# Mutating an antibody Fv against an SseB N-terminal domain-containing protein

The target was the SseB protein N-terminal domain-containing protein from Methanobrevibacter.

Target sequence (residues unprefixed): MEINIEELKKVTLYCPTYKVDDDMNFIAFGDENNFKIAVFTTEEKYEAGYEYLKLDQQEQEYSLYTTDMELFIELAVNDDGFSGLIVNLPEDNMIVDSEKLASLK

Starting Fv (heavy H: and light L:, each numbered sequentially): VH: QVQLQESGPGLVKPSETLSLTCTVSGGDTDLAQDSWIRQPPGKGLEWIGYILGLILINYNPSLRSRVTISVDTSKNQFSLKLSSVTAADTAVYYCARIWLVITVNDDEPGIWGQGTMVTVSS VL: DIQMTQSPSSLSASVGDRVTITCQASQDVKKWLNWYQQKPGKAPKLLIYDASNLQTGVPSRFSGSGSGTDFTFTISSLQPEDIATYYCQQHRYDPETFGLGTKVDIK

Predicted complex (target, then binder):
Amino acid sequence: MEINIEELKKVTLYCPTYKVDDDMNFIAFGDENNFKIAVFTTEEKYEAGYEYLKLDQQEQEYSLYTTDMELFIELAVNDDGFSGLIVNLPEDNMIVDSEKLASLK
Amino acid sequence: QVQLQESGPGLVKPSETLSLTCTVSGGDTDLAQDSWIRQPPGKGLEWIGYILGLILINYNPSLRSRVTISVDTSKNQFSLKLSSVTAADTAVYYCARIWLVITVNDDEPGIWGQGTMVTVSS
Amino acid sequence: DIQMTQSPSSLSASVGDRVTITCQASQDVKKWLNWYQQKPGKAPKLLIYDASNLQTGVPSRFSGSGSGTDFTFTISSLQPEDIATYYCQQHRYDPETFGLGTKVDIK
Repeated sequence: MEINIEELKKVTLYCPTYKVDDDMNFIAFGDENNFKIAVFTTEEKYEAGYEYLKLDQQEQEYSLYTTDMELFIELAVNDDGFSGLIVNLPEDNMIVDSEKLASLK
Repeated sequence: QVQLQESGPGLVKPSETLSLTCTVSGGDTDLAQDSWIRQPPGKGLEWIGYILGLILINYNPSLRSRVTISVDTSKNQFSLKLSSVTAADTAVYYCARIWLVITVNDDEPGIWGQGTMVTVSS
Repeated sequence: DIQMTQSPSSLSASVGDRVTITCQASQDVKKWLNWYQQKPGKAPKLLIYDASNLQTGVPSRFSGSGSGTDFTFTISSLQPEDIATYYCQQHRYDPETFGLGTKVDIK
């Protein structure tokens, strides 16, 4: 399958986020030196992940943020701690490494 | 192959703290949903809580004031402390790796320890 | 807390019979329901996750279906090694609650 890099950069990603002091944060697994961010490719996948992670039952309030792959491509080249994406947790649970993301720049 | 084993004292006095450790063999690069579940003798299963991916901790509300789950990543262990125990806390305690958020080696989720009996008695 | 009502509480069937166990949640748990097998003195073993997904290494005679509040677990052809107690468990809401179990025996 041939990948169109410009179309890949424009794929819509649905992301659970929360705020700390007006700063938006993604849900990330790992630590500051090796973390992956949870993202979803459809609203249905987002809703399933929201339910699985029980984000409706946490003290922290979570909100939907939509963006594209270009945000995470830029993060991969600029933040050594970011190691990739976890896509469609738990149903697909696909990992996209930051090296692969950076290669798309 | 990933394996889980509970360890800790089998006898605990009333009002003291029950302390158990689950040692995970294998899967040291995995990031997981690690849970504690208990089963009183001859009875059903009761969920105690879990830690998911080292960041989301959820406890059974009926136990929340007495329970702490913690992780020691350097030893590939996670632990349970349950304070102020009574005879009602007598049960077989299981640790389980219910789900895997990240796995490099295609490790399988749904792995349970053998269980350890903890009796609360004077 | 969400209550999980399993039916029947026990059953006996012949080798080769189709066995059906049901689980009803007191509230909508979507697909977030697991089925476990537990033999005496052993830890539970996950058979079916998220209503209908067969866990790796579990024989294909086991299956699950349903969503929302009504779930079904099926053994298509009962084998002697299937003697056990079976539990459903919802994991949508805390506390994650289990059914009381269904004891399956051979006639």

All structures and mutation effects came from computation, not from experiment.

## Step 1: H:W99P and L:R92Y

H:W99P with L:R92Y was predicted to destabilize the complex severely, so the starting design remained the template. H:W99 in CDR-H3 had rested against Y52 and P90, while L:R92 in CDR-L3 had formed a salt bridge with D56. Tyrosine cannot supply that charge and proline restricts the backbone, but no reliable pose emerged to show what mattered.

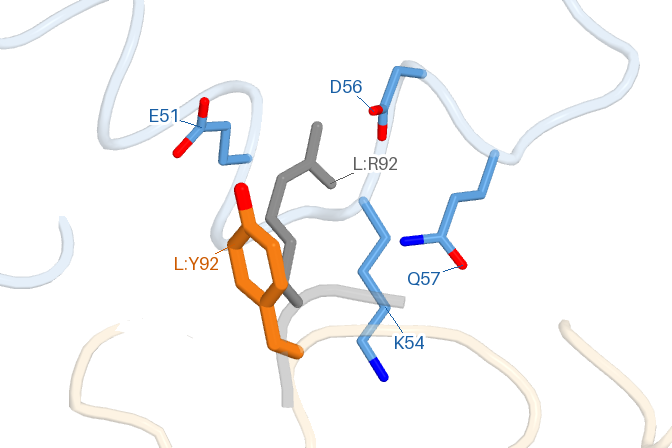
L:R92Y with E51, K54, D56 and Q57, showing the old side chain in gray, the new in orange and target residues in blue. The close-ups each come from a single predicted structure, whose polar contacts are dashed; some don't hold up in repeat predictions, and the text doesn't count them.

## Step 2: H:I55L and L:K30M

Pairing H:I55L with L:K30M was expected to hurt badly. In CDR-H2, the new leucine leaned on I27 instead of F29. In CDR-L1, uncharged methionine lost the lysine's salt bridge to E51 and found no lasting partner. Either change could have been responsible.

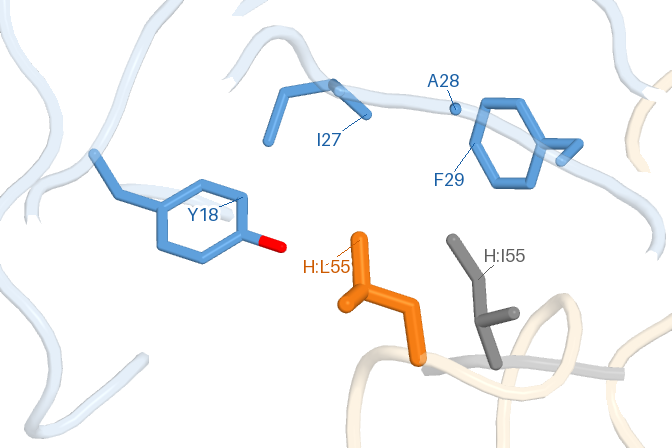
H:I55L with Y18, I27, A28 and F29.

## Step 3: L:Y93D

L:Y93D alone was predicted to destabilize the complex greatly. The tyrosine had lain against Q57, which the short aspartate hardly reached, and several heavy-chain contacts rearranged. Lost packing and an extra negative charge near D56 were plausible causes.

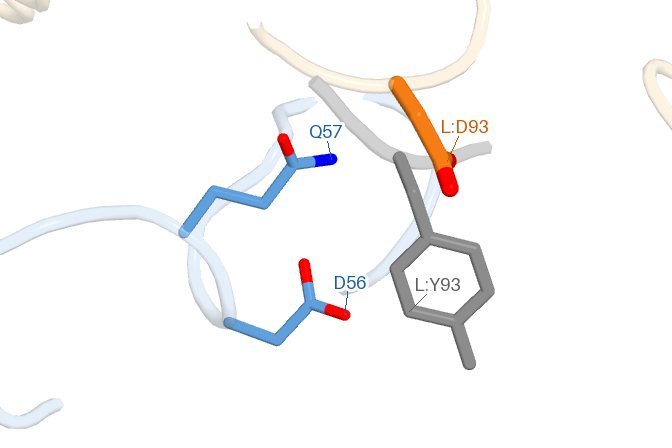
L:Y93D with D56 and Q57.

## Step 4: H:I55V and H:W99L

H:I55V plus H:W99L was predicted to stabilize the complex, and this became the template. Valine kept the F29 contact, whereas leucine gave up the tryptophan's hold on Y52 and P90. Meanwhile, H:L52 settled against F29 and L53, and H:G53 gained a backbone hydrogen bond with G30. The smaller side chains may have let CDR-H2 seat better, though neither was tested alone.

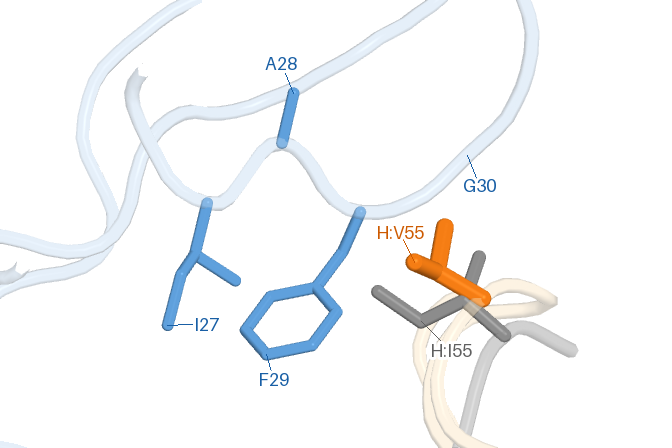
H:I55V with I27, A28, F29 and G30.

## Step 5: H:L52N and H:I102F

A large destabilization was predicted for H:L52N with H:I102F. Polar asparagine kept F29 but lost L53, probably a poor trade on a hydrophobic patch. In CDR-H3, H:I102 had both packed against N93 and bonded to it through its backbone, while phenylalanine only grazed it.

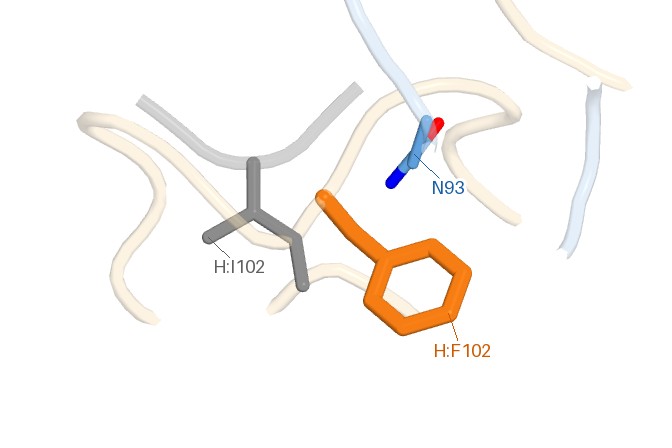
H:I102F with N93.

## Step 6: H:L54I and L:K30D

The combination of H:L54I and L:K30D was expected to hurt considerably. H:L54 had touched G30, and L:K30 had paired with E51. Aspartate would put like charges together there, but the mutant's pose was too uncertain to confirm that explanation.

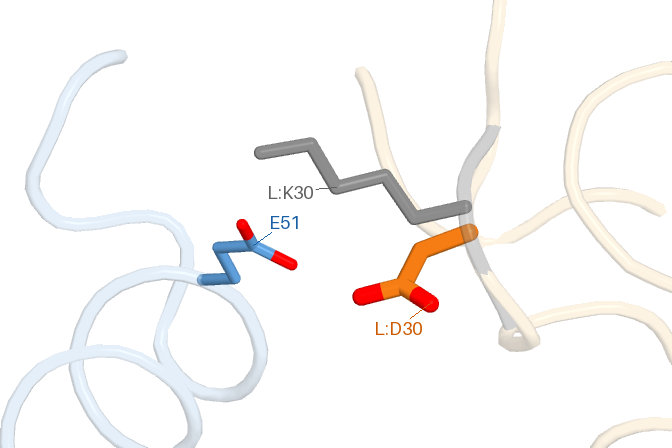
L:K30D with E51.

## Step 7: H:G53Y

H:G53Y was predicted to destabilize the complex. The tyrosine reached F29, but the glycine's backbone hydrogen bond with G30 disappeared. Close backbone pairing seemed to be worth more here than an added ring.

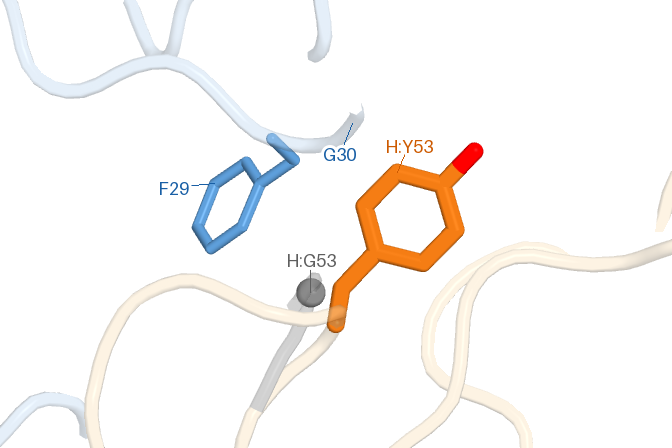
H:G53Y with F29 and G30.

## Step 8: H:L54T

Next came H:L54T, which was expected to hurt. Threonine replaced the leucine's packing on G30 with a hydrogen bond to that residue's backbone, while neighboring H:G53 lost its own. The new bond apparently did not cover those losses.

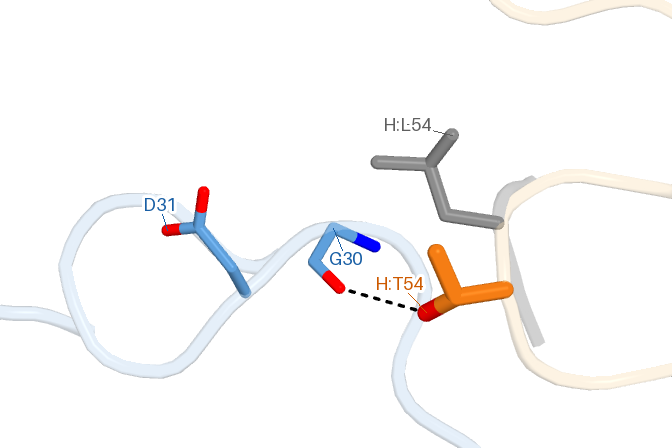
H:L54T with G30 and D31.

## Step 9: H:L52P and H:L100F

Together, H:L52P and H:L100F were predicted to destabilize the complex strongly. Proline abandoned F29 and L53, and CDR-H3 position 100 exchanged packing on L89 for a backbone hydrogen bond to Y52. The whole pose shifted, detaching H:G53 and H:L54 from G30, perhaps because proline distorted CDR-H2.

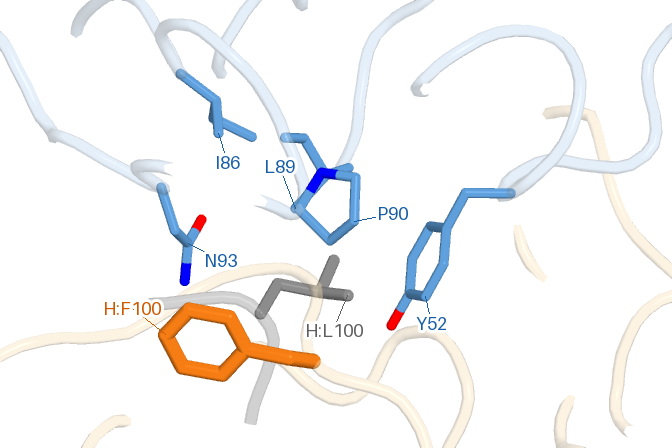
H:L100F with Y52, I86, L89, P90 and N93.

## Step 10: H:Q33R

In CDR-H1, H:Q33R was expected to hurt. Like the template's glutamine, arginine only brushed Y52, while H:V101 slipped off I86 and L:D94 stopped packing against K54. A positive charge near K54 may have been unwelcome, but the contacts gave no clear explanation.

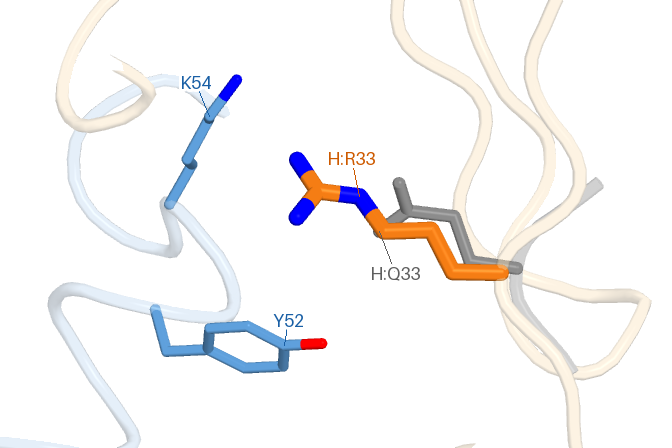
H:Q33R with Y52 and K54.

## Step 11: H:G53W

For H:G53W, the prediction was a sharply destabilized complex. Tryptophan scarcely met G30 and lost the backbone bond, and H:L52 came away from L53. Together with step 7, this suggested that the position had little room for bulk.

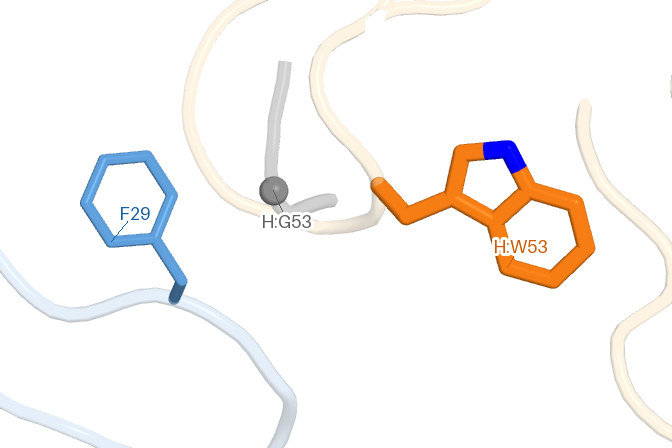
H:G53W with F29.

## Step 12: H:L52W and H:L100Y

H:L52W combined with H:L100Y was predicted to destabilize the complex. Tryptophan kept F29 and L53 and added Y52, but tyrosine left L89 and only skimmed Y52. The H:G53 bond to G30 and the L:K31 salt bridge to E91 also vanished, so broader local packing may have come at a cost elsewhere.

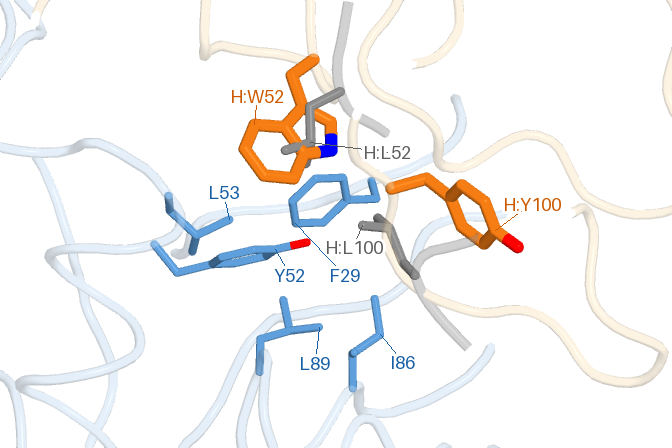
H:L52W and H:L100Y with F29, Y52, L53, I86 and L89.

## Step 13: L:R92K and L:Y93I

The CDR-L3 pair L:R92K and L:Y93I was expected to hurt a great deal. The arginine had engaged E51, D56 and Q57, and the tyrosine Q57. No dependable pose was found, so retaining a positive charge and a hydrophobic neighbor was seemingly not enough.

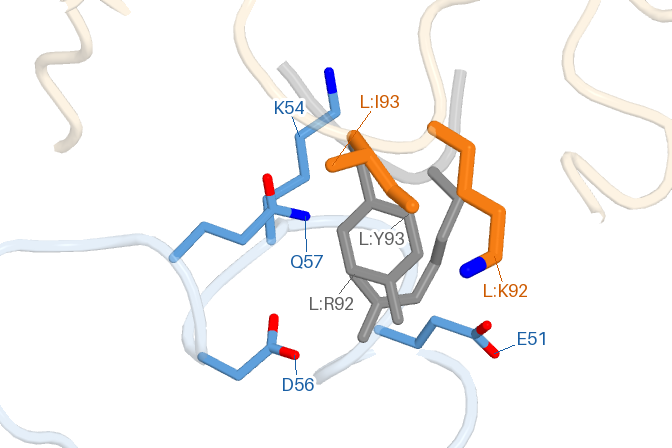
L:R92K and L:Y93I with E51, K54, D56 and Q57.

## Step 14: H:N58T and H:L100T

Introducing H:N58T and H:L100T was predicted to destabilize the complex. In CDR-H2, the shorter threonine lost the asparagine's hydrogen bond to Q58. H:T100 made a backbone bond to N93 but no longer packed on L89, and H:L52 lost L53. Reduced hydrophobic contact may have contributed.

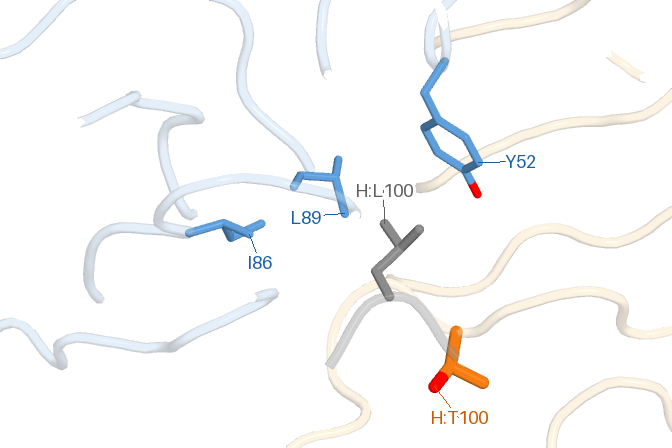
H:L100T with Y52, I86 and L89.

## Step 15: H:L56E and H:L100W

H:L56E with H:L100W was expected to hurt substantially. Glutamate bonded to Q58 but surrendered the leucine's packing on F29 and L53, while tryptophan kept L89 and added Y52. Placing a charge beside the hydrophobic patch was a plausible culprit, though it was not isolated.

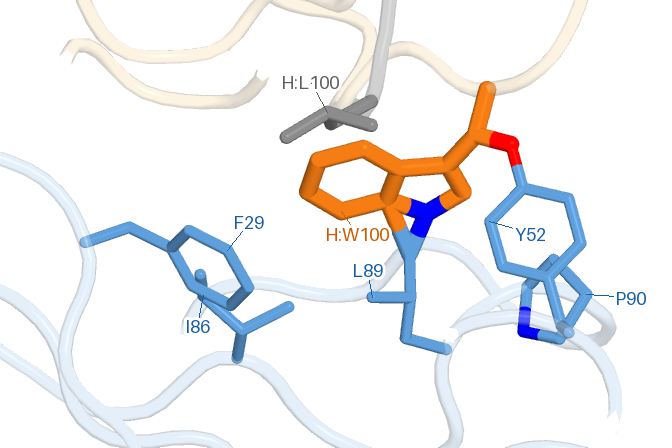
H:L100W with F29, Y52, I86, L89 and P90, with the old binder overlaid on the new pose.

## Step 16: H:N105P

H:N105P was predicted to stabilize the complex and was carried forward. Neither residue made lasting target contact, so proline may have acted indirectly by stiffening CDR-H3. H:D30 gained G30 and H:L31 gained I86, while H:V101 left I86 and L:D94 lost its packing on K54. Those same losses occurred in step 10, so they were probably not decisive there.

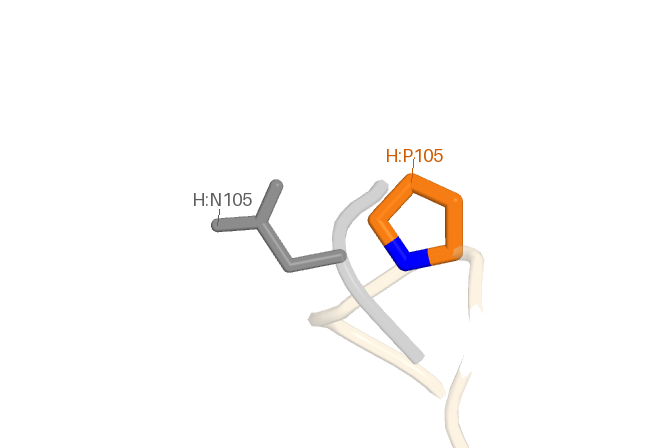
H:N105P, with no target residue close enough to draw.

## What the predictions favored

The best design carried H:I55V, H:W99L and H:N105P. Its modelled interface was confident, and it was predicted to form a far more stable complex than the starting Fv.

Final sequence: VH: QVQLQESGPGLVKPSETLSLTCTVSGGDTDLAQDSWIRQPPGKGLEWIGYILGLVLINYNPSLRSRVTISVDTSKNQFSLKLSSVTAADTAVYYCARILLVITVPDDEPGIWGQGTMVTVSS VL: DIQMTQSPSSLSASVGDRVTITCQASQDVKKWLNWYQQKPGKAPKLLIYDASNLQTGVPSRFSGSGSGTDFTFTISSLQPEDIATYYCQQHRYDPETFGLGTKVDIK

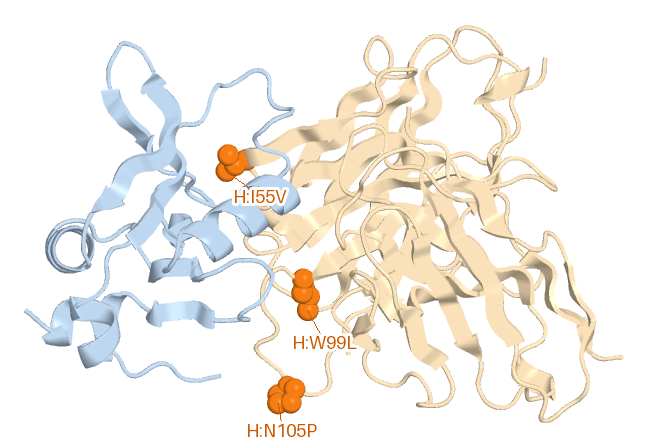
The whole final complex, with the target in pale blue, the binder in pale orange and changed side chains as orange spheres.

On the heavy chain, the predictions favored aliphatic side chains at H:L52, H:V55 and H:L56, covering the patch formed by F29 and helical L53. Glycine at H:G53 and leucine at H:L54 suited the loop at G30, and H:N58 bonded to Q58. In CDR-H3, H:L100 ended up against F29 and Y52, with H:V101 and H:I102 at N93.

On the light chain, they favored complementary charges: L:K30 with E51, L:K31 with E91, L:R92 with D56, and L:D94 and L:E96 with K54. Aromatic L:W32 and L:H91 covered Y52, and L:Y93 covered Q57. Several of these positions were never varied.

The clearest things to avoid were large rings replacing H:G53, threonine replacing H:L54, arginine replacing H:Q33 and aspartate replacing L:Y93. Replacing H:L52, H:L100, L:K30 or L:R92 was also disfavored every time, although always alongside a second mutation.